How does a protein grip a surface where greasy side chains sit right beside charged ones? It has to cover the first kind while leaving the second either water or a polar partner. That is the problem posed by our target, a DUF3221 domain-containing protein from Bacillaceae, whose site mixes isoleucines with glutamates and lysines.

Here is the target: MNKLLYLLVFVILISGCNTNGGSYQAILIYNNDRFILKGYDDKNEYTIDKEIGIVANKVNPNVMPNIHLWSNYLDKGTELFSSKEDSSVILVKRNDQIEVFLKESSD

And here is our starting binder, a nanobody: QLQLVESGGGLVQPGGSLRLSCEASGFTFSDSAMYWYRQAPGKQRELVAFISHNGVTTYADSVKGRFTISRDNAKNTVYLQMNSLRPEDTAIYYCAKRVIRGSDFTTYWGKGTPVTVSS

A model of the two together, with the target as the first chain:
Amino acid sequence: MNKLLYLLVFVILISGCNTNGGSYQAILIYNNDRFILKGYDDKNEYTIDKEIGIVANKVNPNVMPNIHLWSNYLDKGTELFSSKEDSSVILVKRNDQIEVFLKESSD
Amino acid sequence: QLQLVESGGGLVQPGGSLRLSCEASGFTFSDSAMYWYRQAPGKQRELVAFISHNGVTTYADSVKGRFTISRDNAKNTVYLQMNSLRPEDTAIYYCAKRVIRGSDFTTYWGKGTPVTVSS
């Protein structure tokens, strides 16, 4: 019954809900963790808490980033915020909306 | 109430070093990220360095490897160590803090400390 495992691995690799059409999901690296784009906070579930970083480099959407503060989606200079509600998300302010990045489960 | 007071600017030769300080008051410093910006004559203010409440840093490309931001929470102070200074680093340097209200924020600026790099 390894097909469910392949589906879970496949979903992790390609299931950014709001990917911008690159070969990979929209990814942000924070410390040693991957954070995957979930989309806009349409239900207003999250409140910005603290500024926790600024994106240092943007790589091509076809590249899997692996260095702290690198993203294949977010522009260099993008401010990163923690959430009051959930320590597993990173928030990004986009005009009047909030984009949500969710921490990928580690091994 | 919120106050940011920069110091440590001055005239220095190319290749020299300066350490800027920004003493903060009127907010919980240990919970706050801090910013250094600079503004050269006729230019917009630009980010130089960022430090989060827990020490995560980011630098402008033009200063990476030469400038170091640090903080001392006991003294409510953020620092900018500037090494290998160049004439293009000549600017007024500003300490800054964002005040976050919901999904909006404003930036509070210090008065600035001028730095001149000239032979």

Numbering runs sequentially along each chain, without any antibody convention. Nothing here is measured; every structure and outcome is computed. Each candidate carries one mutation of the best design so far, which we call the parent.

## Leucine in place of Ile100

We begin in the binder's CDR3 loop, where Ile100 rests against the target's Ile48, Glu51 and Phe81. The predicted effect of leucine on binding is strongly unfavorable. No reliable bound arrangement emerges. Since the two residues are isomers, the fit probably depends on where the side chain branches.

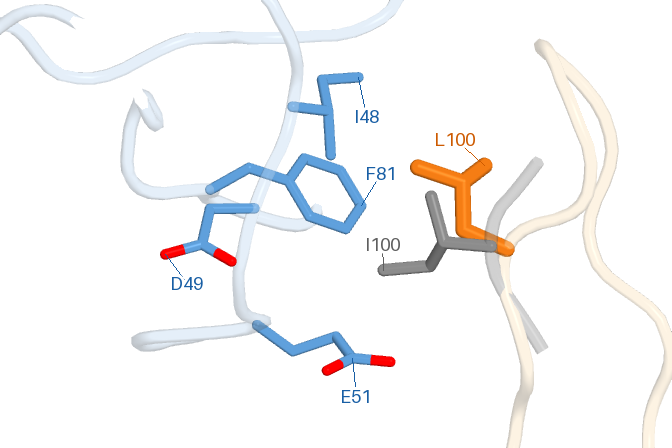
Leucine in place of Ile100 near target Ile48, Glu51 and Phe81, with the old side chain gray, the new one orange and target residues blue. Throughout, dashed lines are the polar contacts of just the one model drawn; only those that persist from model to model count as bonds in the text.

## Proline in place of Ala33

In CDR1, Ala33 touches the target's Glu51. Proline is expected to make this a far poorer binder than the parent. The complex cannot be modelled with confidence; perhaps proline's ring distorts the backbone.

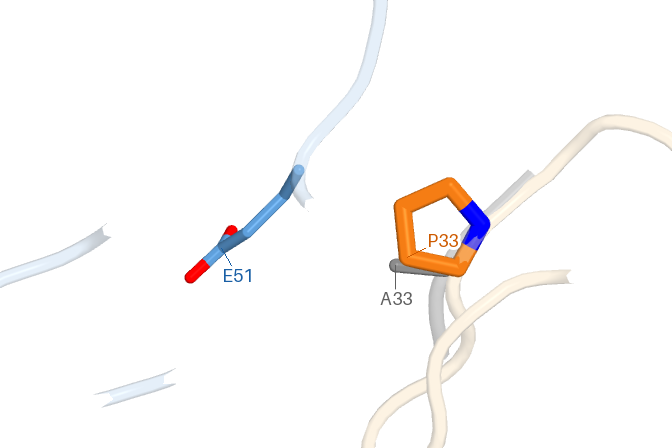
Proline in place of Ala33, beside target Glu51.

## Phenylalanine in place of Gly102

Gly102, in CDR3, only grazes the target's Ile48. With phenylalanine, the binder is predicted to underperform the parent badly. Its placement becomes uncertain, possibly because the loop needs glycine's flexibility or small size.

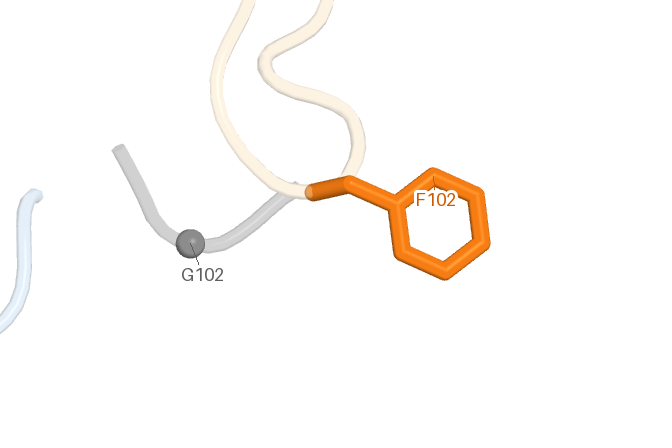
Phenylalanine in place of Gly102, laid onto the parent's pose, with no target residue close enough to draw.

## Tyrosine in place of Phe105

Further along CDR3, Phe105 leans on the target's Lys93. Tyrosine comes out as probably far tighter in the prediction, and this becomes our parent. The ring now meets both Phe81 and Lys93 of the target, and the hydroxyl hydrogen-bonds to its Glu79. Binder Gly102 gains a backbone hydrogen bond with target Ile48, while binder Ile100 leaves Phe81. In this parent, the hydroxyl plausibly helps seat the loop.

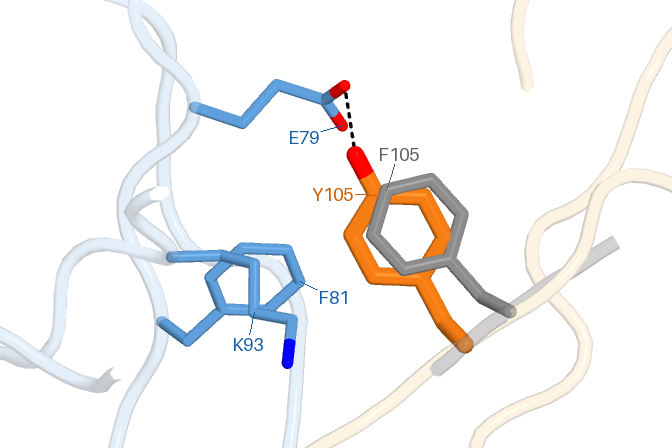
Tyrosine in place of Phe105, with target Glu79, Phe81 and Lys93.

## Serine in place of Phe50

Phe50, in CDR2, lies across the target from Glu51 through Ile54. The computed effect of serine is heavily unfavorable. No convincing complex remains, likely because a small polar group cannot cover that largely nonpolar stretch.

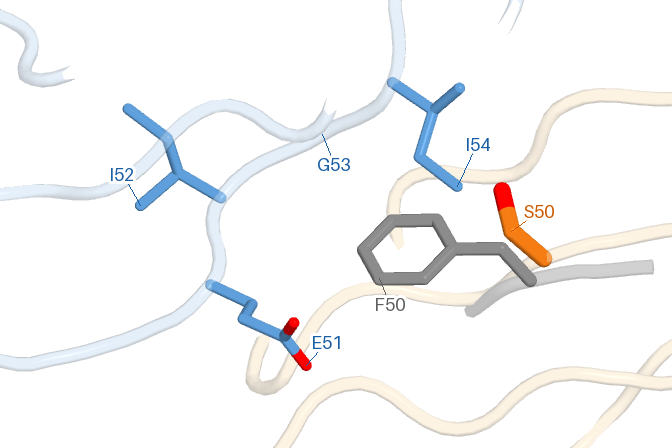
Serine in place of Phe50, with target Glu51, Ile52, Gly53 and Ile54.

## Histidine in place of Val56

Also in CDR2, Val56 brushes the target's Tyr30, Ile52, Gly53, His68 and Leu69. For predicted binding, histidine is inferior to the parent. It skims target Tyr30, Asn31, Ile52 and His68, and such faint contacts do not explain the loss.

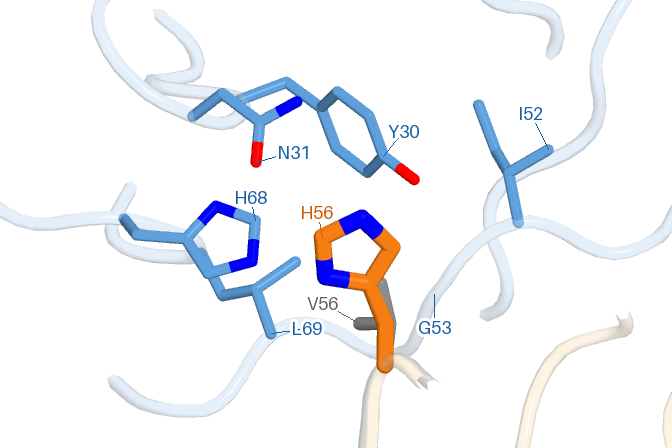
Histidine in place of Val56, near target Tyr30, Asn31, Ile52 and His68.

## Tryptophan in place of Asp104

In the current parent, CDR3's Asp104 forms a salt bridge with the target's Lys93. Modelled with tryptophan, the binder falls far short of the parent. We get no trustworthy pose, and either the lost charge or the added bulk could be responsible.

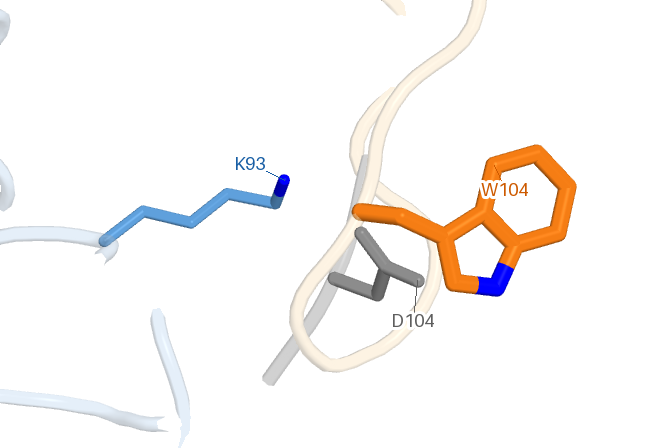
Tryptophan in place of Asp104, beside target Lys93.

## Aspartate in place of Ser103

Next door, Ser103 hydrogen-bonds through its backbone to the target's Lys93 and touches its Ile98. The prediction flags aspartate as probably much looser. The binder finds no dependable position; repulsion from the target's nearby Asp96 is one possible cause.

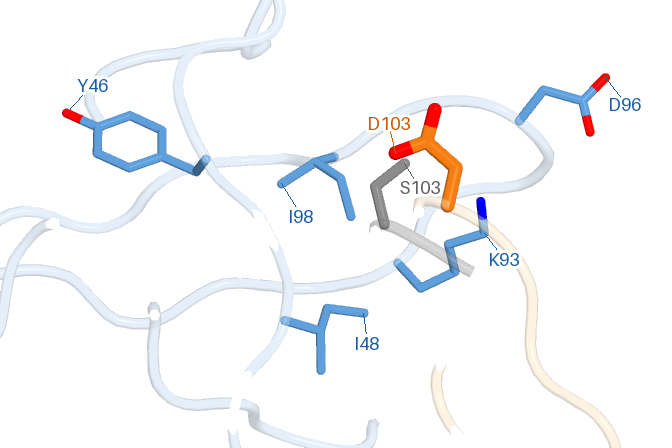
Aspartate in place of Ser103, laid onto the parent's pose, near target Lys93, Asp96 and Ile98.

## Lysine in place of Tyr35

Back in CDR1, Tyr35 rests on the target's Glu79 and hydrogen-bonds to it. Lysine has a favorable predicted effect, and we carry it forward. It forms salt bridges with both Glu51 and Glu79 of the target, so a positive charge seems to suit this acidic pair.

The surroundings shift too. Binder Leu47, Ile100 and Tyr105 pick up target Ile54, Phe81 and Ile48, respectively. Binder Arg98 and Ser103 slip off target Glu51 and Ile98, and binder Gly102 loses its backbone bond.

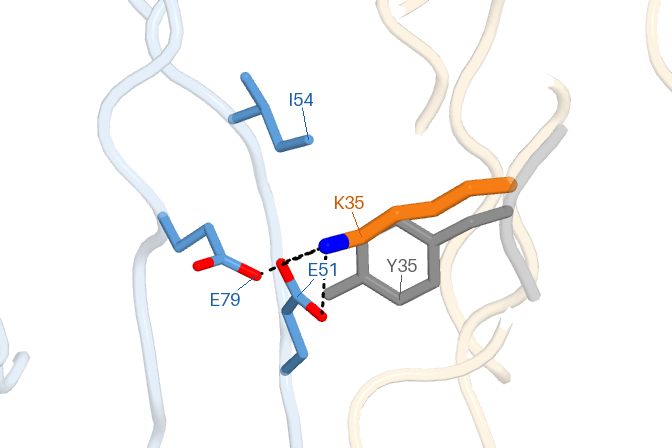
Lysine in place of Tyr35, with target Glu51, Ile54 and Glu79.

## Threonine in place of Tyr105

Tyr105 now sits against the target's Ile48, Phe81 and Lys93, without its earlier bond to Glu79. Threonine is expected to bind on par with the parent, which we keep. It scarcely reaches those three residues, while binder Arg98 settles against Glu79. Perhaps the tyrosine matters less once binder Lys35 holds that glutamate.

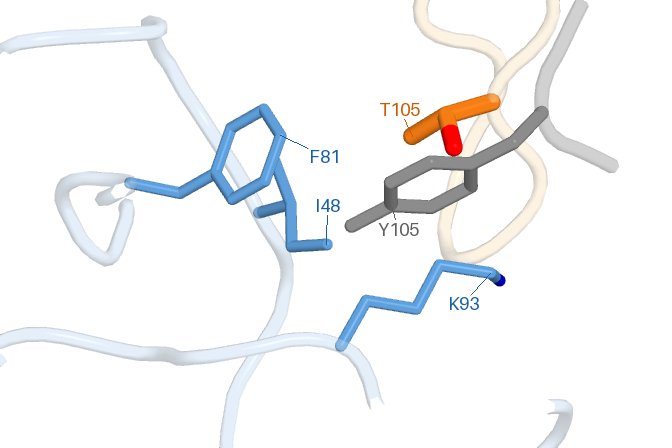
Threonine in place of Tyr105, with target Ile48, Phe81 and Lys93.

## Leucine in place of Ser103

In this parent, Ser103 offers only its backbone bond to the target's Lys93. With leucine, the modelled binder performs like the parent, so serine stays. Leucine touches target Ile98 but loses the backbone bond, which may be an even trade.

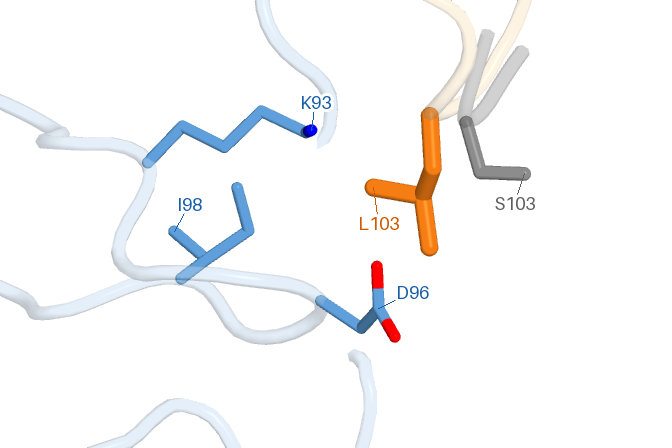
Leucine in place of Ser103, with target Lys93, Asp96 and Ile98.

## Tyrosine in place of Asp31

Asp31, in CDR1, lies against the target's Lys50. Tyrosine is probably indistinguishable in predicted binding, and is not kept. It touches the same lysine, suggesting that the charge is dispensable here. CDR3 gains some contacts without evident benefit.

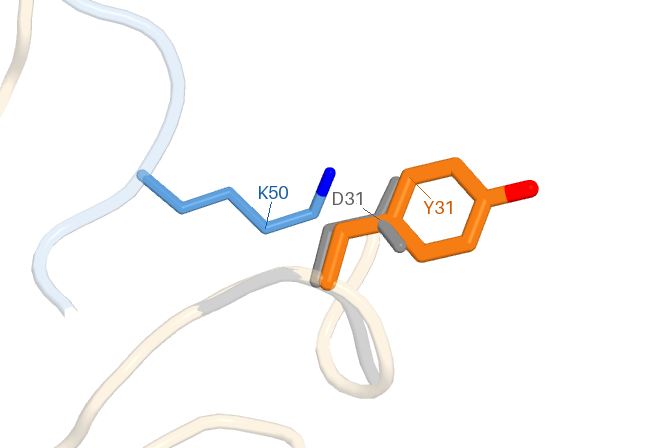
Tyrosine in place of Asp31, beside target Lys50.

## Tyrosine in place of Arg98

Arg98, early in CDR3, makes a salt bridge with the target's Glu79. The computed effect of tyrosine is roughly neutral, and arginine stays. Tyrosine hydrogen-bonds to Glu79 and lies against target Glu51, Glu79 and Phe81. Amid gains and losses elsewhere, this may compensate for the missing ion pair.

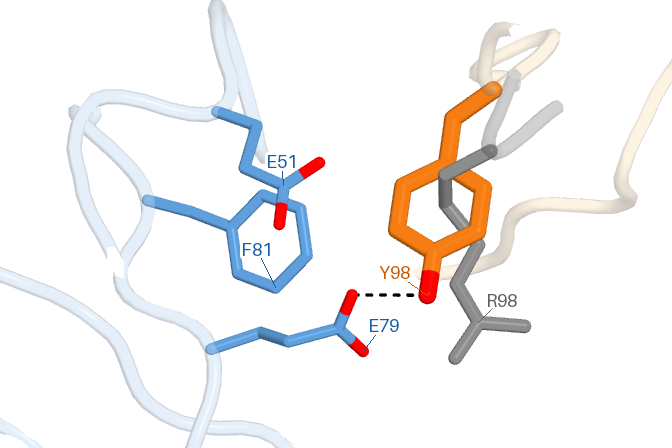
Tyrosine in place of Arg98, with target Glu51, Glu79 and Phe81.

## Glutamine in place of Ser103

We return to Ser103 and its backbone bond to the target's Lys93. Glutamine is predicted to make a superior binder, which becomes the parent. It keeps that bond, touches target Ile98, and hydrogen-bonds to target Asp41 and the backbone of Tyr46. A long, neutral, polar side chain apparently reaches partners that serine cannot and that leucine cannot bond with. Binder Gly102 and Asp104 also regain their links to target Ile48 and Lys93, and binder Ile100 meets target Lys50.

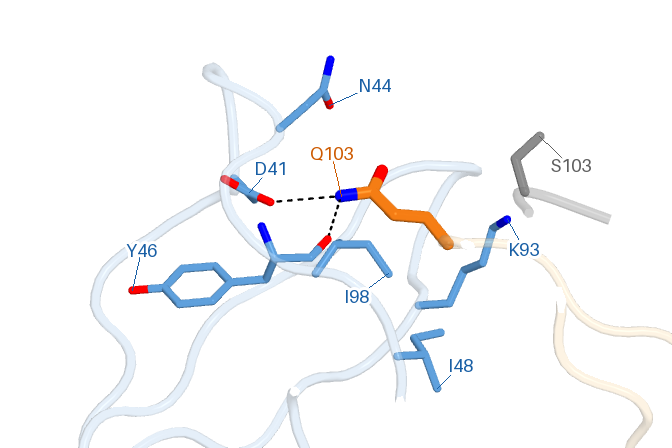
Glutamine in place of Ser103, with target Asp41, Tyr46, Lys93 and Ile98.

## Glutamate in place of Tyr105

Tyr105 still covers the target's Ile48, Phe81 and Lys93. Given glutamate, the binder underperforms the parent in the prediction. A salt bridge forms with Lys93, but the side chain leaves both hydrophobic residues. Binder Gly102 and Gln103 also lose their bonds to target Ile48 and Asp41. The likely cost is a negative charge beside a greasy patch and the target's Glu79.

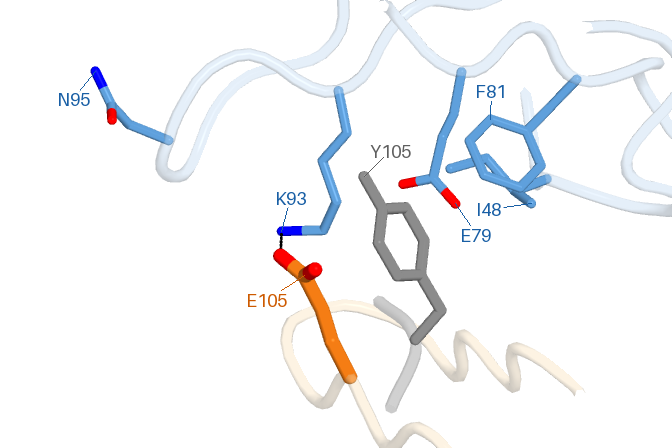
Glutamate in place of Tyr105, with target Ile48, Glu79, Phe81 and Lys93.

## Glycine in place of Arg98

Arg98 remains paired with the target's Glu79. Glycine is flagged as probably far looser in computed binding. It makes no lasting contact, and although binder Tyr105 shifts from target Ile48 to Glu79, that does not compensate. Since tyrosine is tolerated at position 98, the need seems to be a substantial side chain engaging Glu79, charged or not.

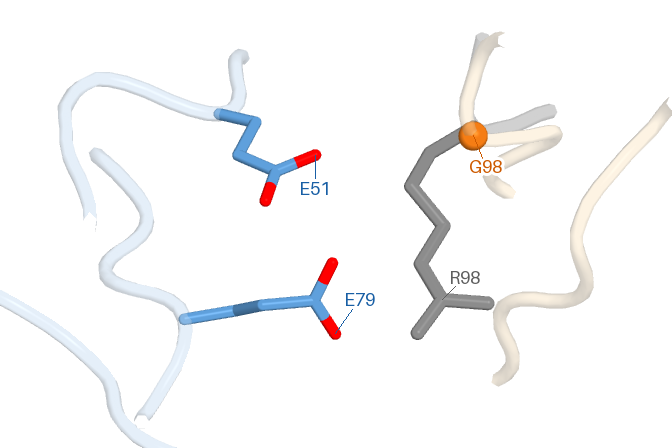
Glycine in place of Arg98, with target Glu51 and Glu79.

## Leucine in place of Tyr105

Again we take Tyr105, set against the target's Ile48, Phe81 and Lys93. The predicted effect of leucine is about nil, and the parent stands. Leucine retains Phe81 and Lys93, though binder Gly102 and Gln103 lose the same bonds as with glutamate. That points to charge as glutamate's likelier problem.

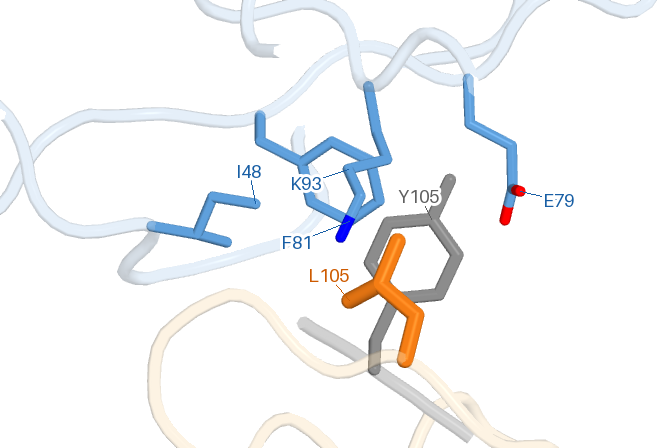
Leucine in place of Tyr105, with target Ile48, Glu79, Phe81 and Lys93.

## What this target wants

The best design carries lysine in place of Tyr35, glutamine in place of Ser103 and tyrosine in place of Phe105. It is predicted to bind far better than the start, with a confidently modelled interface.

Here is its sequence: QLQLVESGGGLVQPGGSLRLSCEASGFTFSDSAMKWYRQAPGKQRELVAFISHNGVTTYADSVKGRFTISRDNAKNTVYLQMNSLRPEDTAIYYCAKRVIRGQDYTTYWGKGTPVTVSS

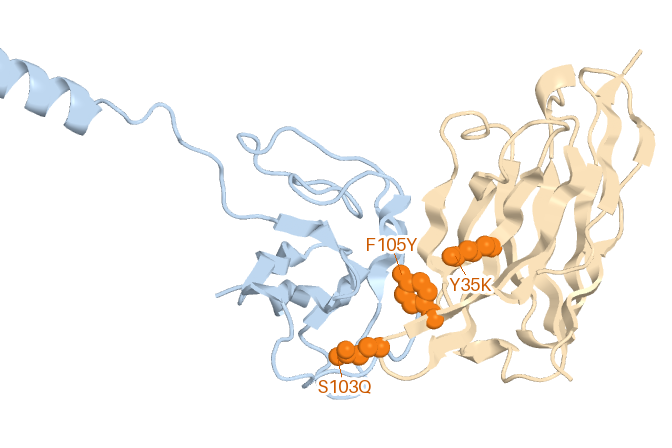
The whole final complex, with the target pale blue, the binder pale orange and the side chains that differ from the start as orange spheres.

The predictions favor a binder that answers each patch in kind. Facing the target's Glu51 and Glu79, they favor lysine at position 35 and a large hydrogen-bond donor, arginine or tyrosine, at 98. Over the nonpolar patches, they favor keeping the binder's aromatic Phe50 and branched Ile100. Further along CDR3, they prefer glycine at 102, a long neutral amide at 103, and aspartate at 104 opposite target Lys93. At 105, tyrosine beats phenylalanine, though threonine and leucine match it in parents containing Lys35. Binder Thr58 and Asp61 add polar contacts that remain untested.

The predictions disfavor acids at binder positions 103 and 105, proline at 33, histidine at 56, bulky rings at 102 and 104, and tiny residues at 50 and 98. And at position 100, even a change as mild as leucine is expected to cost dearly.